The target was a DUF4429 domain-containing protein, and the binder was a 75-residue minibinder.

Target sequence: MAEVIAAQGRNGHVSFDGKTVTITREGFAARISHGRGEKSIPLRQIAAVQMKPVSLMTTGFIQFTVPGEISSKTQKGGRGLDAAADENAVLFLKKQEPEFIALGAAIKSALAEL

Starting binder sequence: QSNFPDDPREVDAILNASGASDELKDLIRRLHRAARRGDDEADQAFFMLALYVAGGEPVPEEMVRVGEELLRRLQ

In silico complex, binder last:
Amino acid sequence: MAEVIAAQGRNGHVSFDGKTVTITREGFAARISHGRGEKSIPLRQIAAVQMKPVSLMTTGFIQFTVPGEISSKTQKGGRGLDAAADENAVLFLKKQEPEFIALGAAIKSALAEL
Amino acid sequence: QSNFPDDPREVDAILNASGASDELKDLIRRLHRAARRGDDEADQAFFMLALYVAGGEPVPEEMVRVGEELLRRLQ
Repeated sequence: MAEVIAAQGRNGHVSFDGKTVTITREGFAARISHGRGEKSIPLRQIAAVQMKPVSLMTTGFIQFTVPGEISSKTQKGGRGLDAAADENAVLFLKKQEPEFIALGAAIKSALAEL
Repeated sequence: QSNFPDDPREVDAILNASGASDELKDLIRRLHRAARRGDDEADQAFFMLALYVAGGEPVPEEMVRVGEELLRRLQ
């Protein structure tokens, strides 16, 4: 059984099973994404992982750059507000941050082994 | 505090300092009240709309529309 690492954010959930990153959105977040509740990104398609930690006055986020998709402001050094509109990004707050740190580390480690 | 403001007084201060319309501020306040009653979808909507307002950016029209539809459903 493949080990799955996951993290629940404010506008989505991210999981990684060693081969695929899956972003799941429910409720309001899914509705504003035109009803798309799930996006799967194969590890080999990820060119970069951006992680912005939570600070005193800002939300944190994780964002995945996928070549061939339309560039987003998040990919170009974006803010939490930019990530809120990015289908490849998930926002998180301080209580959620430890899960995202572990998830991000696992994804980055897997990328380095390709 | 690691989270976005949850105290209604603090939320009011942010909204009143913003350039948002009275209608948008009322929408956000109503979503916040539903969130505090335990509605998870309203909590998401409140967070995302308030994030734009606090950031000084226009809220996307679709996001406003979906928030309004959510409140109608909760009546």

All structures and all shifts in binding described here were computed, not measured.

The first mutant combined S2A and M63A in the binder and gave a large predicted loss. S2, in a loop, had only grazed target L93, whereas M63, in helix 4, had packed against target F28 and I32. The mutant could not be placed on the target with confidence. Removing most of a hydrophobic side chain from that greasy surface seemed the likelier cause, although the changes were not tested separately. The starting sequence remained the working design.

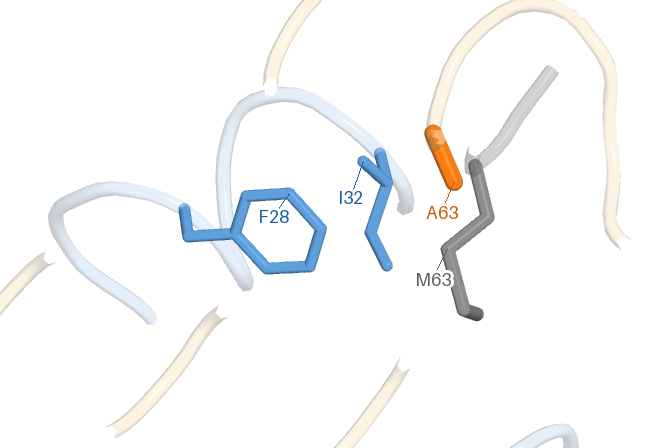
M63A is shown beside target F28 and I32, with the old side chain in gray, the new one in orange and target residues in blue. The close-ups each come from a single predicted structure, whose polar contacts are dashed; the description keeps to bonds found in a majority of the models.

With D7S, predicted binding was improved. Neither aspartate nor serine at this binder loop position made a steady contact with the target. Elsewhere, binder F4 began to pack on target L93, while binder E41 stopped packing on target R31 but kept its salt bridge. The loop may have settled differently, but no direct contact explained the gain. D7S entered the working design.

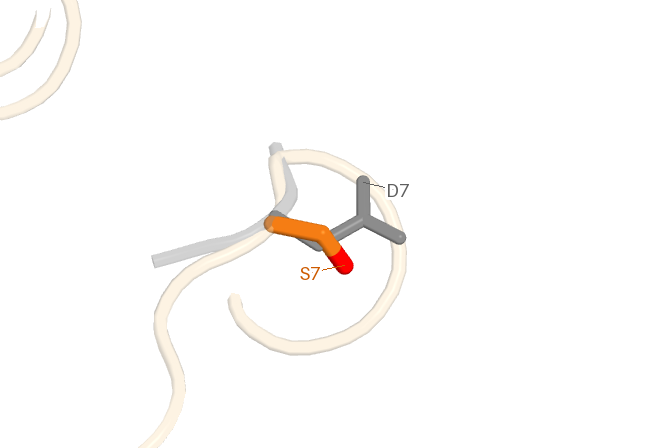
D7S is shown with no target residue near enough to be drawn.

E41V made a far poorer predicted binder and was discarded. From helix 3, the binder's glutamate had packed on target G27 and F28, hydrogen-bonded to the F28 backbone and formed a salt bridge with target R31. A valine side chain can supply neither polar interaction, which probably mattered, although the modelled complex was too uncertain to show new contacts.

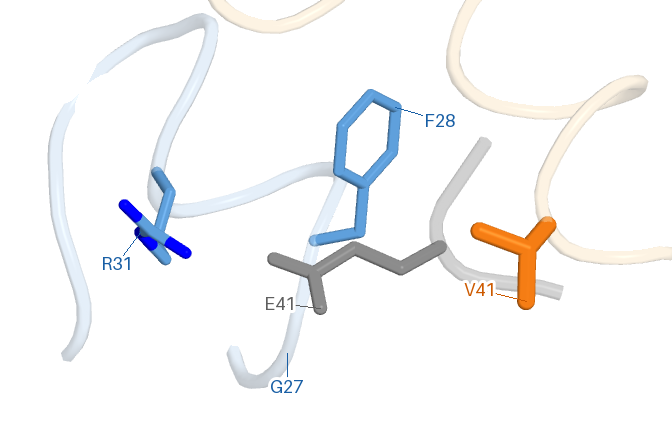
E41V is shown with target G27, F28 and R31.

Together, I14M and E62Q produced a predicted gain. Binder position 14, in helix 1, had no lasting target contact before or after. In helix 4, E62 had only brushed target R31 and H34, whereas Q62 packed on target I32. Binder Y52 also gained contact with target A84. A neutral amide may sit more easily than a carboxylate beside isoleucine, but neither change could be credited alone. Both joined D7S in the working design.

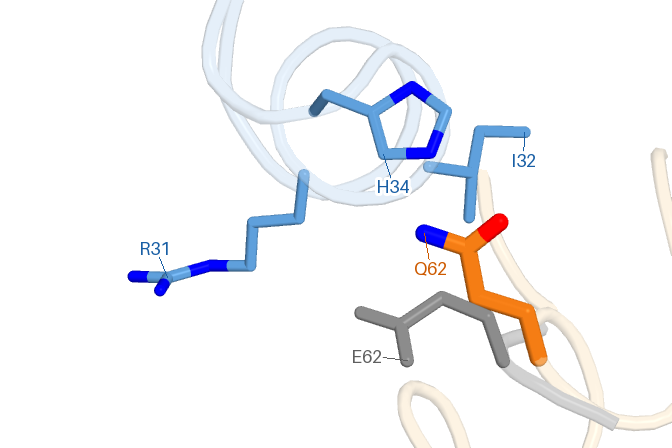
E62Q is shown with target R31, I32 and H34.

Computed binding went down with E41Q, which was not kept. Glutamine has nearly the shape of glutamate but no charge. It still packed on target G27, but lost the packing and backbone hydrogen bond at target F28 and the salt bridge to target R31. Binder E69 paired with R31 instead, and binder Y52 lost contact with target A84. A salt bridge from elsewhere apparently could not replace the combined interactions of E41.

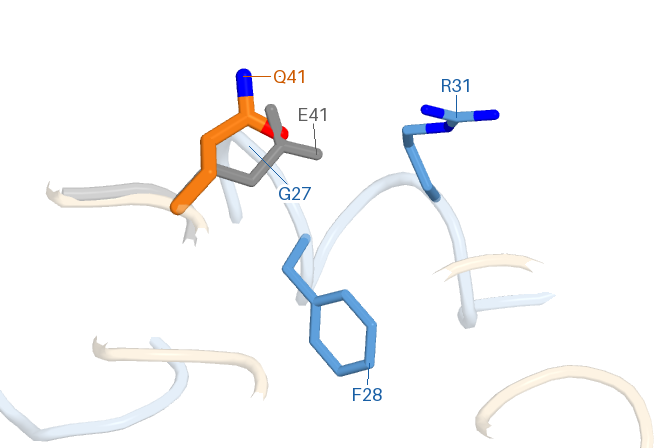
E41Q is shown with target G27, F28 and R31.

The mutant carrying M48N and L51I suffered a large predicted loss. In the binder's helix 3, M48 had packed on target N11 and F28, and L51 on target L81. No reliable bound arrangement emerged. Asparagine is shorter and more polar than methionine, while isoleucine branches closer to the backbone than leucine, so either could have disturbed the fit. Neither was retained.

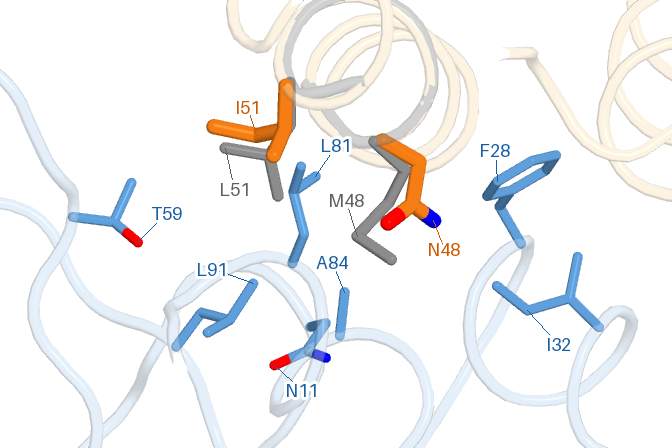
L51I and M48N are shown, laid onto the earlier design's pose, near target N11, F28, I32, L81 and L91.

Predicted binding was sharply reduced by F47E. The binder's phenylalanine, in helix 3, had packed across target R10, T59, L91 and L93. Glutamate kept only R10, with which it also formed a salt bridge. Binder E41 and M48 gained packing on target R31 and I32, respectively. The new charge pair evidently did not repay the loss of a ring covering a largely nonpolar patch, and F47 stayed.

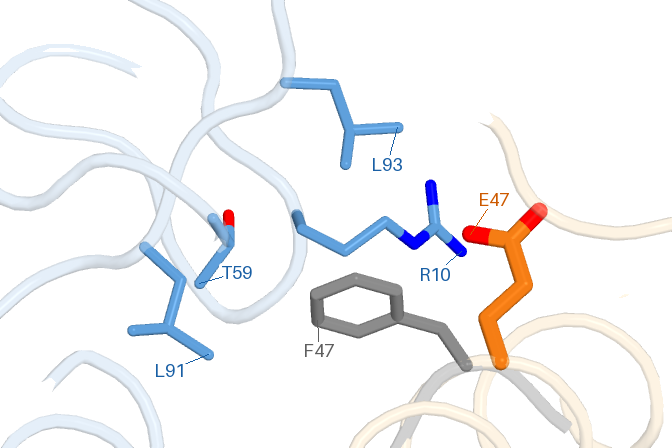
F47E is shown with target R10, T59, L91 and L93.

E41Y with L51M gave a poorer predicted binder, and both were set aside. Binder Y41 still packed on target G27 and F28 but lacked the backbone hydrogen bond and the salt bridge to target R31, which again paired with binder E69. Binder M51 kept target L81 and also reached L91, while binder M48 picked up target I32. In light of E41Q, the missing polar interactions plausibly outweighed this extra packing, though the effect of L51M alone was unknown.

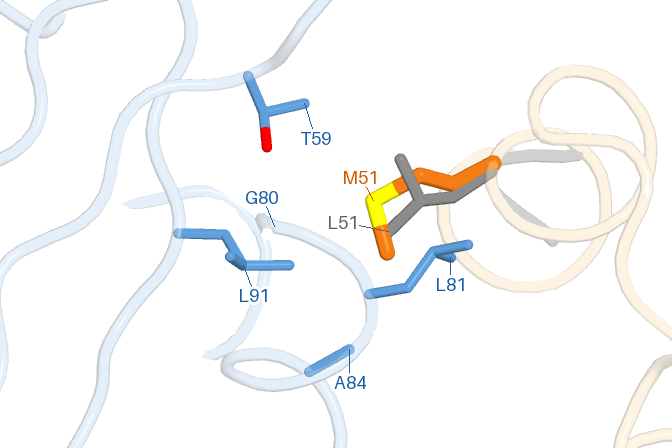
L51M is shown with target T59, G80, L81, A84 and L91.

Q1D left predicted binding essentially unchanged. At the binder's N-terminus, glutamine had made only glancing contact with target L56. Aspartate instead packed on target K95 and formed a salt bridge with it, and binder E41 regained packing on target R31. An exposed charge pair at a mobile chain end often adds little because water competes for both partners, which may have applied here. The working design kept Q1.

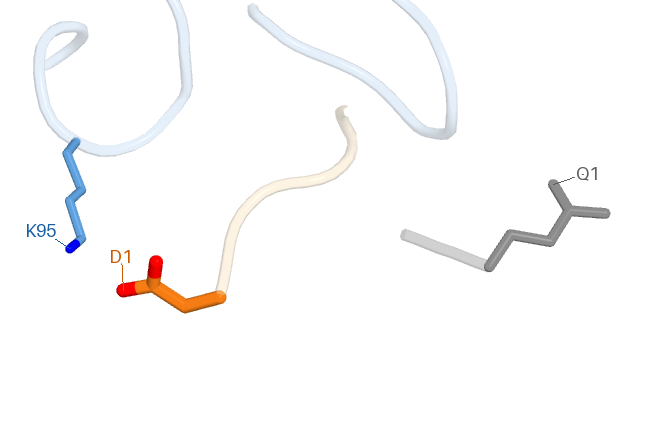
Q1D is shown beside target K95, with the old binder laid onto the new pose.

Q44E brought a predicted loss and was dropped. The binder's glutamine, in helix 3, had hydrogen-bonded to the backbone of target R10, F28 and A29 while packing on F28 and A29. Glutamate preserved all of this except the bond to R10. A glutamine amide can both donate and accept hydrogen bonds, whereas a carboxylate only accepts them, so the site probably needed a donor as well.

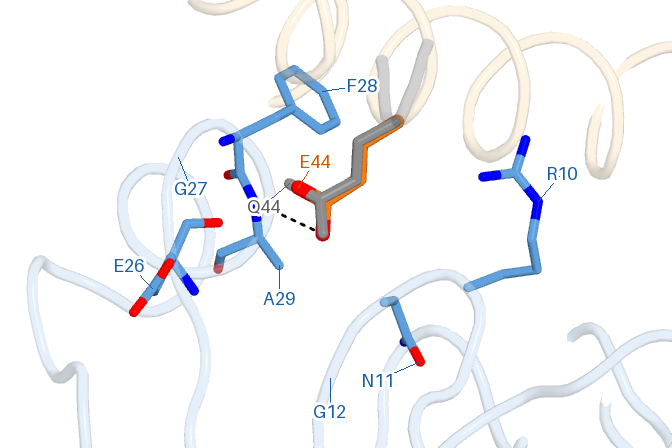
Q44E is shown with target R10, F28, A29 and their neighbors.

Computed binding went down steeply when Q44D was paired with L49A. Binder D44 formed a salt bridge with target R10 and still packed on target F28, but lost the backbone hydrogen bonds and the packing on A29. Its helix 3 neighbor L49 had also packed on F28, whereas alanine made no steady contact. Binder F4, F47 and M48 lost contact with target L93, L91 and N11, respectively. Shortening both side chains seemed to loosen the wider interface, though their shares could not be separated. Neither change was kept.

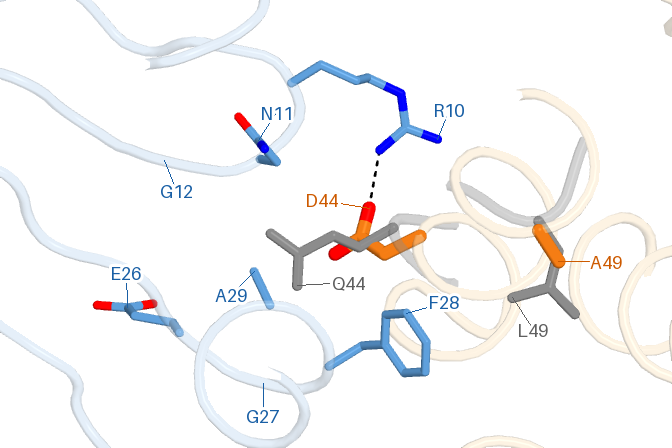
Q44D and L49A are shown with target R10, F28, A29 and nearby residues.

M48N on its own caused a large predicted loss and was rejected. The binder's methionine had lain against target N11 and F28, and with asparagine the complex again could not be modelled confidently. A long, flexible, nonpolar side chain appeared to suit the space beside that aromatic ring much better than a short amide. This change was enough to account for the earlier result with M48N and L51I, leaving the effect of L51I unresolved.

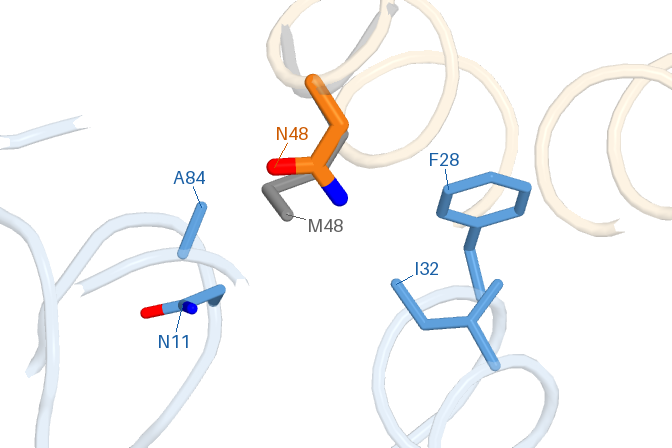
M48N is shown, laid onto the earlier design's pose, with target N11, F28, I32 and A84.

For L49F with M63Y, predicted binding was about the same. Binder F49 packed on target F28 as leucine had, and binder Y63 kept the methionine's contacts with target F28 and I32. Binder N3 gained a hydrogen bond to the backbone of target L56, while binder Y52 lost target A84. These positions seemed to have room for aromatic rings, but the added bulk brought no net advantage, and the working design stayed as it was.

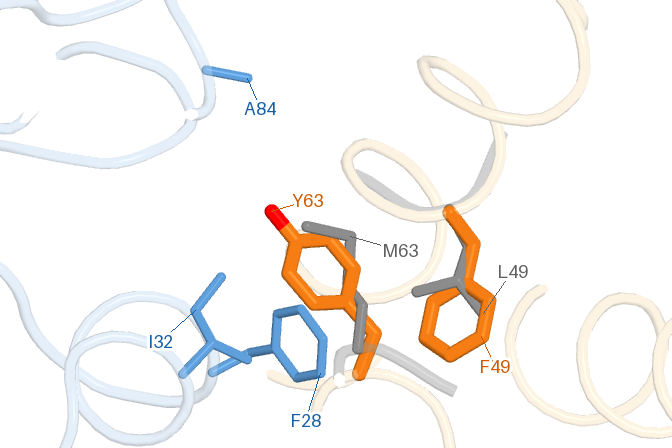
M63Y and L49F are shown with target F28, I32 and A84.

Combining Q44E with R73M yielded a much poorer predicted binder, which was not carried forward. Binder E44 again lacked the hydrogen bond to target R10, and this time also lost packing on target A29. In helix 4, binder R73 had sat close to the like-charged target R31, and methionine replaced that apparent repulsion with packing. Yet the loss was greater than for Q44E alone, suggesting that R73M did harm in this background. The contacts at position 73 did not explain why.

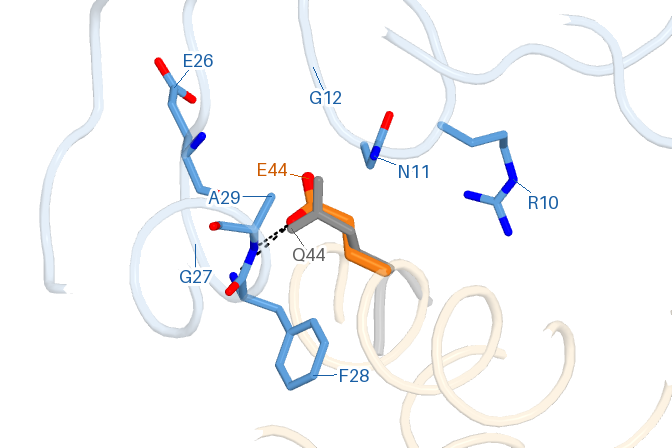
Q44E is shown among target R10, G27, F28, A29 and adjacent residues.

E41P greatly reduced predicted binding, so glutamate was retained. The binder's proline scarcely reached target F28 and had none of the former interactions with target G27 or R31. As with E41Q, binder E69 paired with R31 and binder Y52 lost target A84. Proline lacks the reach and charge of glutamate, and its rigid ring may also have altered the start of helix 3.

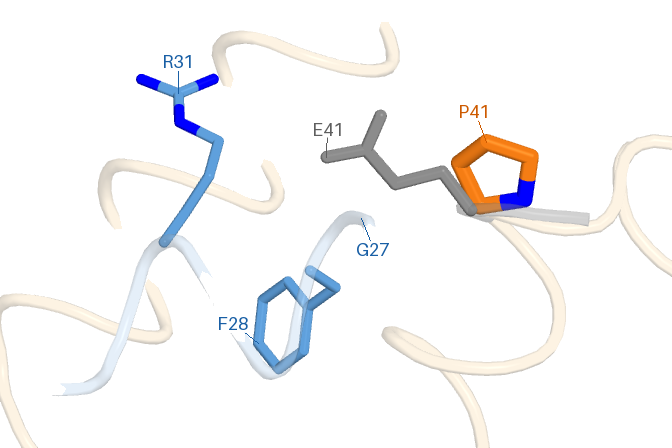
E41P is shown with target G27, F28 and R31.

A large predicted loss followed A45Y with Y52L, both in the binder's helix 3. A45 had packed on target F28, and Y52 on target L81 and A84. The mutant's position on the target was uncertain. Tyrosine may have crowded a space suited to alanine, or leucine may have covered L81 and A84 less well than the ring had. Both changes were abandoned.

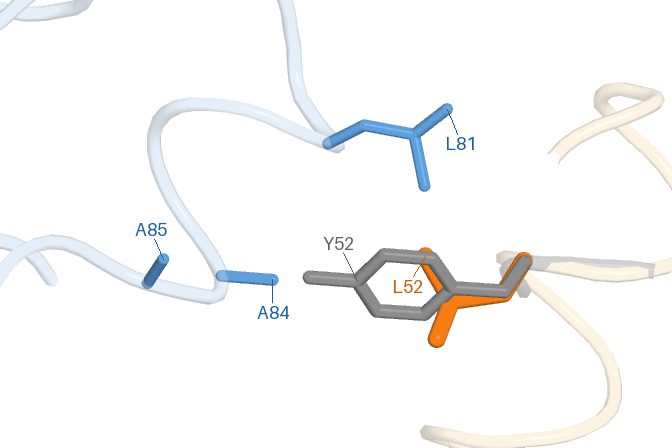
Y52L is shown, laid onto the earlier design's pose, with target L81, A84 and A85.

With A45N and R73Q, computed binding went down markedly, and neither was adopted. Binder A45 had rested against target F28, and binder R73 near target R31, but the mutant gave no dependable complex. A larger, polar side chain against F28 was a plausible cause. However, R73M had also appeared unfavorable, so the loss of the arginine could have contributed.

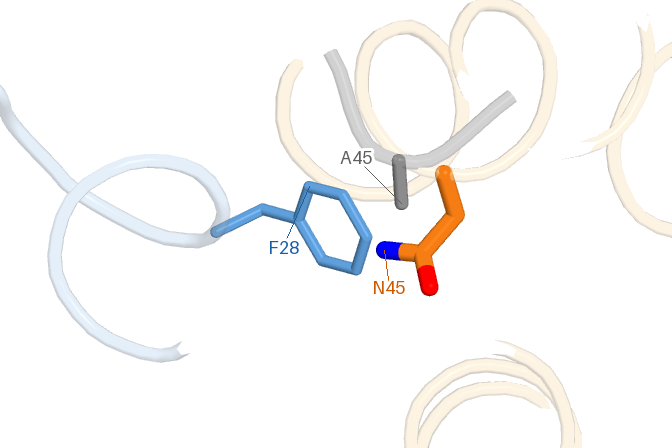
A45N is shown beside target F28.

The best design overall carried D7S, I14M and E62Q. It was a far better predicted binder than the starting sequence, with a confidently modelled interface.

Final binder sequence: QSNFPDSPREVDAMLNASGASDELKDLIRRLHRAARRGDDEADQAFFMLALYVAGGEPVPEQMVRVGEELLRRLQ

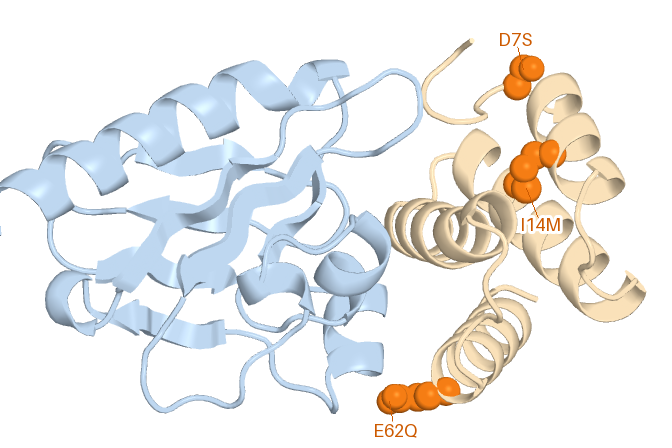
The whole final complex is shown with the target in pale blue, the binder in pale orange and the side chains that differ from the start as orange spheres.

For this target, the predictions favored a binder whose helix 3 combined close nonpolar packing with precisely placed polar groups. Binder position 41 called for glutamate, which joined a backbone hydrogen bond at target F28 to a salt bridge with R31. Position 44 called for glutamine, to engage the backbone of target R10, F28 and A29. The models also favored a large hydrophobic group at binder 47, covering target T59, L91 and L93, and a long nonpolar one at 48, against target N11 and F28.

Support for other positions came only from paired changes. It pointed to a small residue at binder 45, substantial hydrophobic side chains at 49 and 63 around target F28, and retention of binder L51 and Y52 against target L81. The predicted gains arose outside this core, from serine at binder 7 and from methionine at 14 together with glutamine at 62.

The predictions weighed against replacing binder E41, putting an acid at 44 or 47, or placing a short polar residue at 48, and they gave no support to removing binder R73. New salt bridges did not make up for lost packing or backbone hydrogen bonds in any of these models.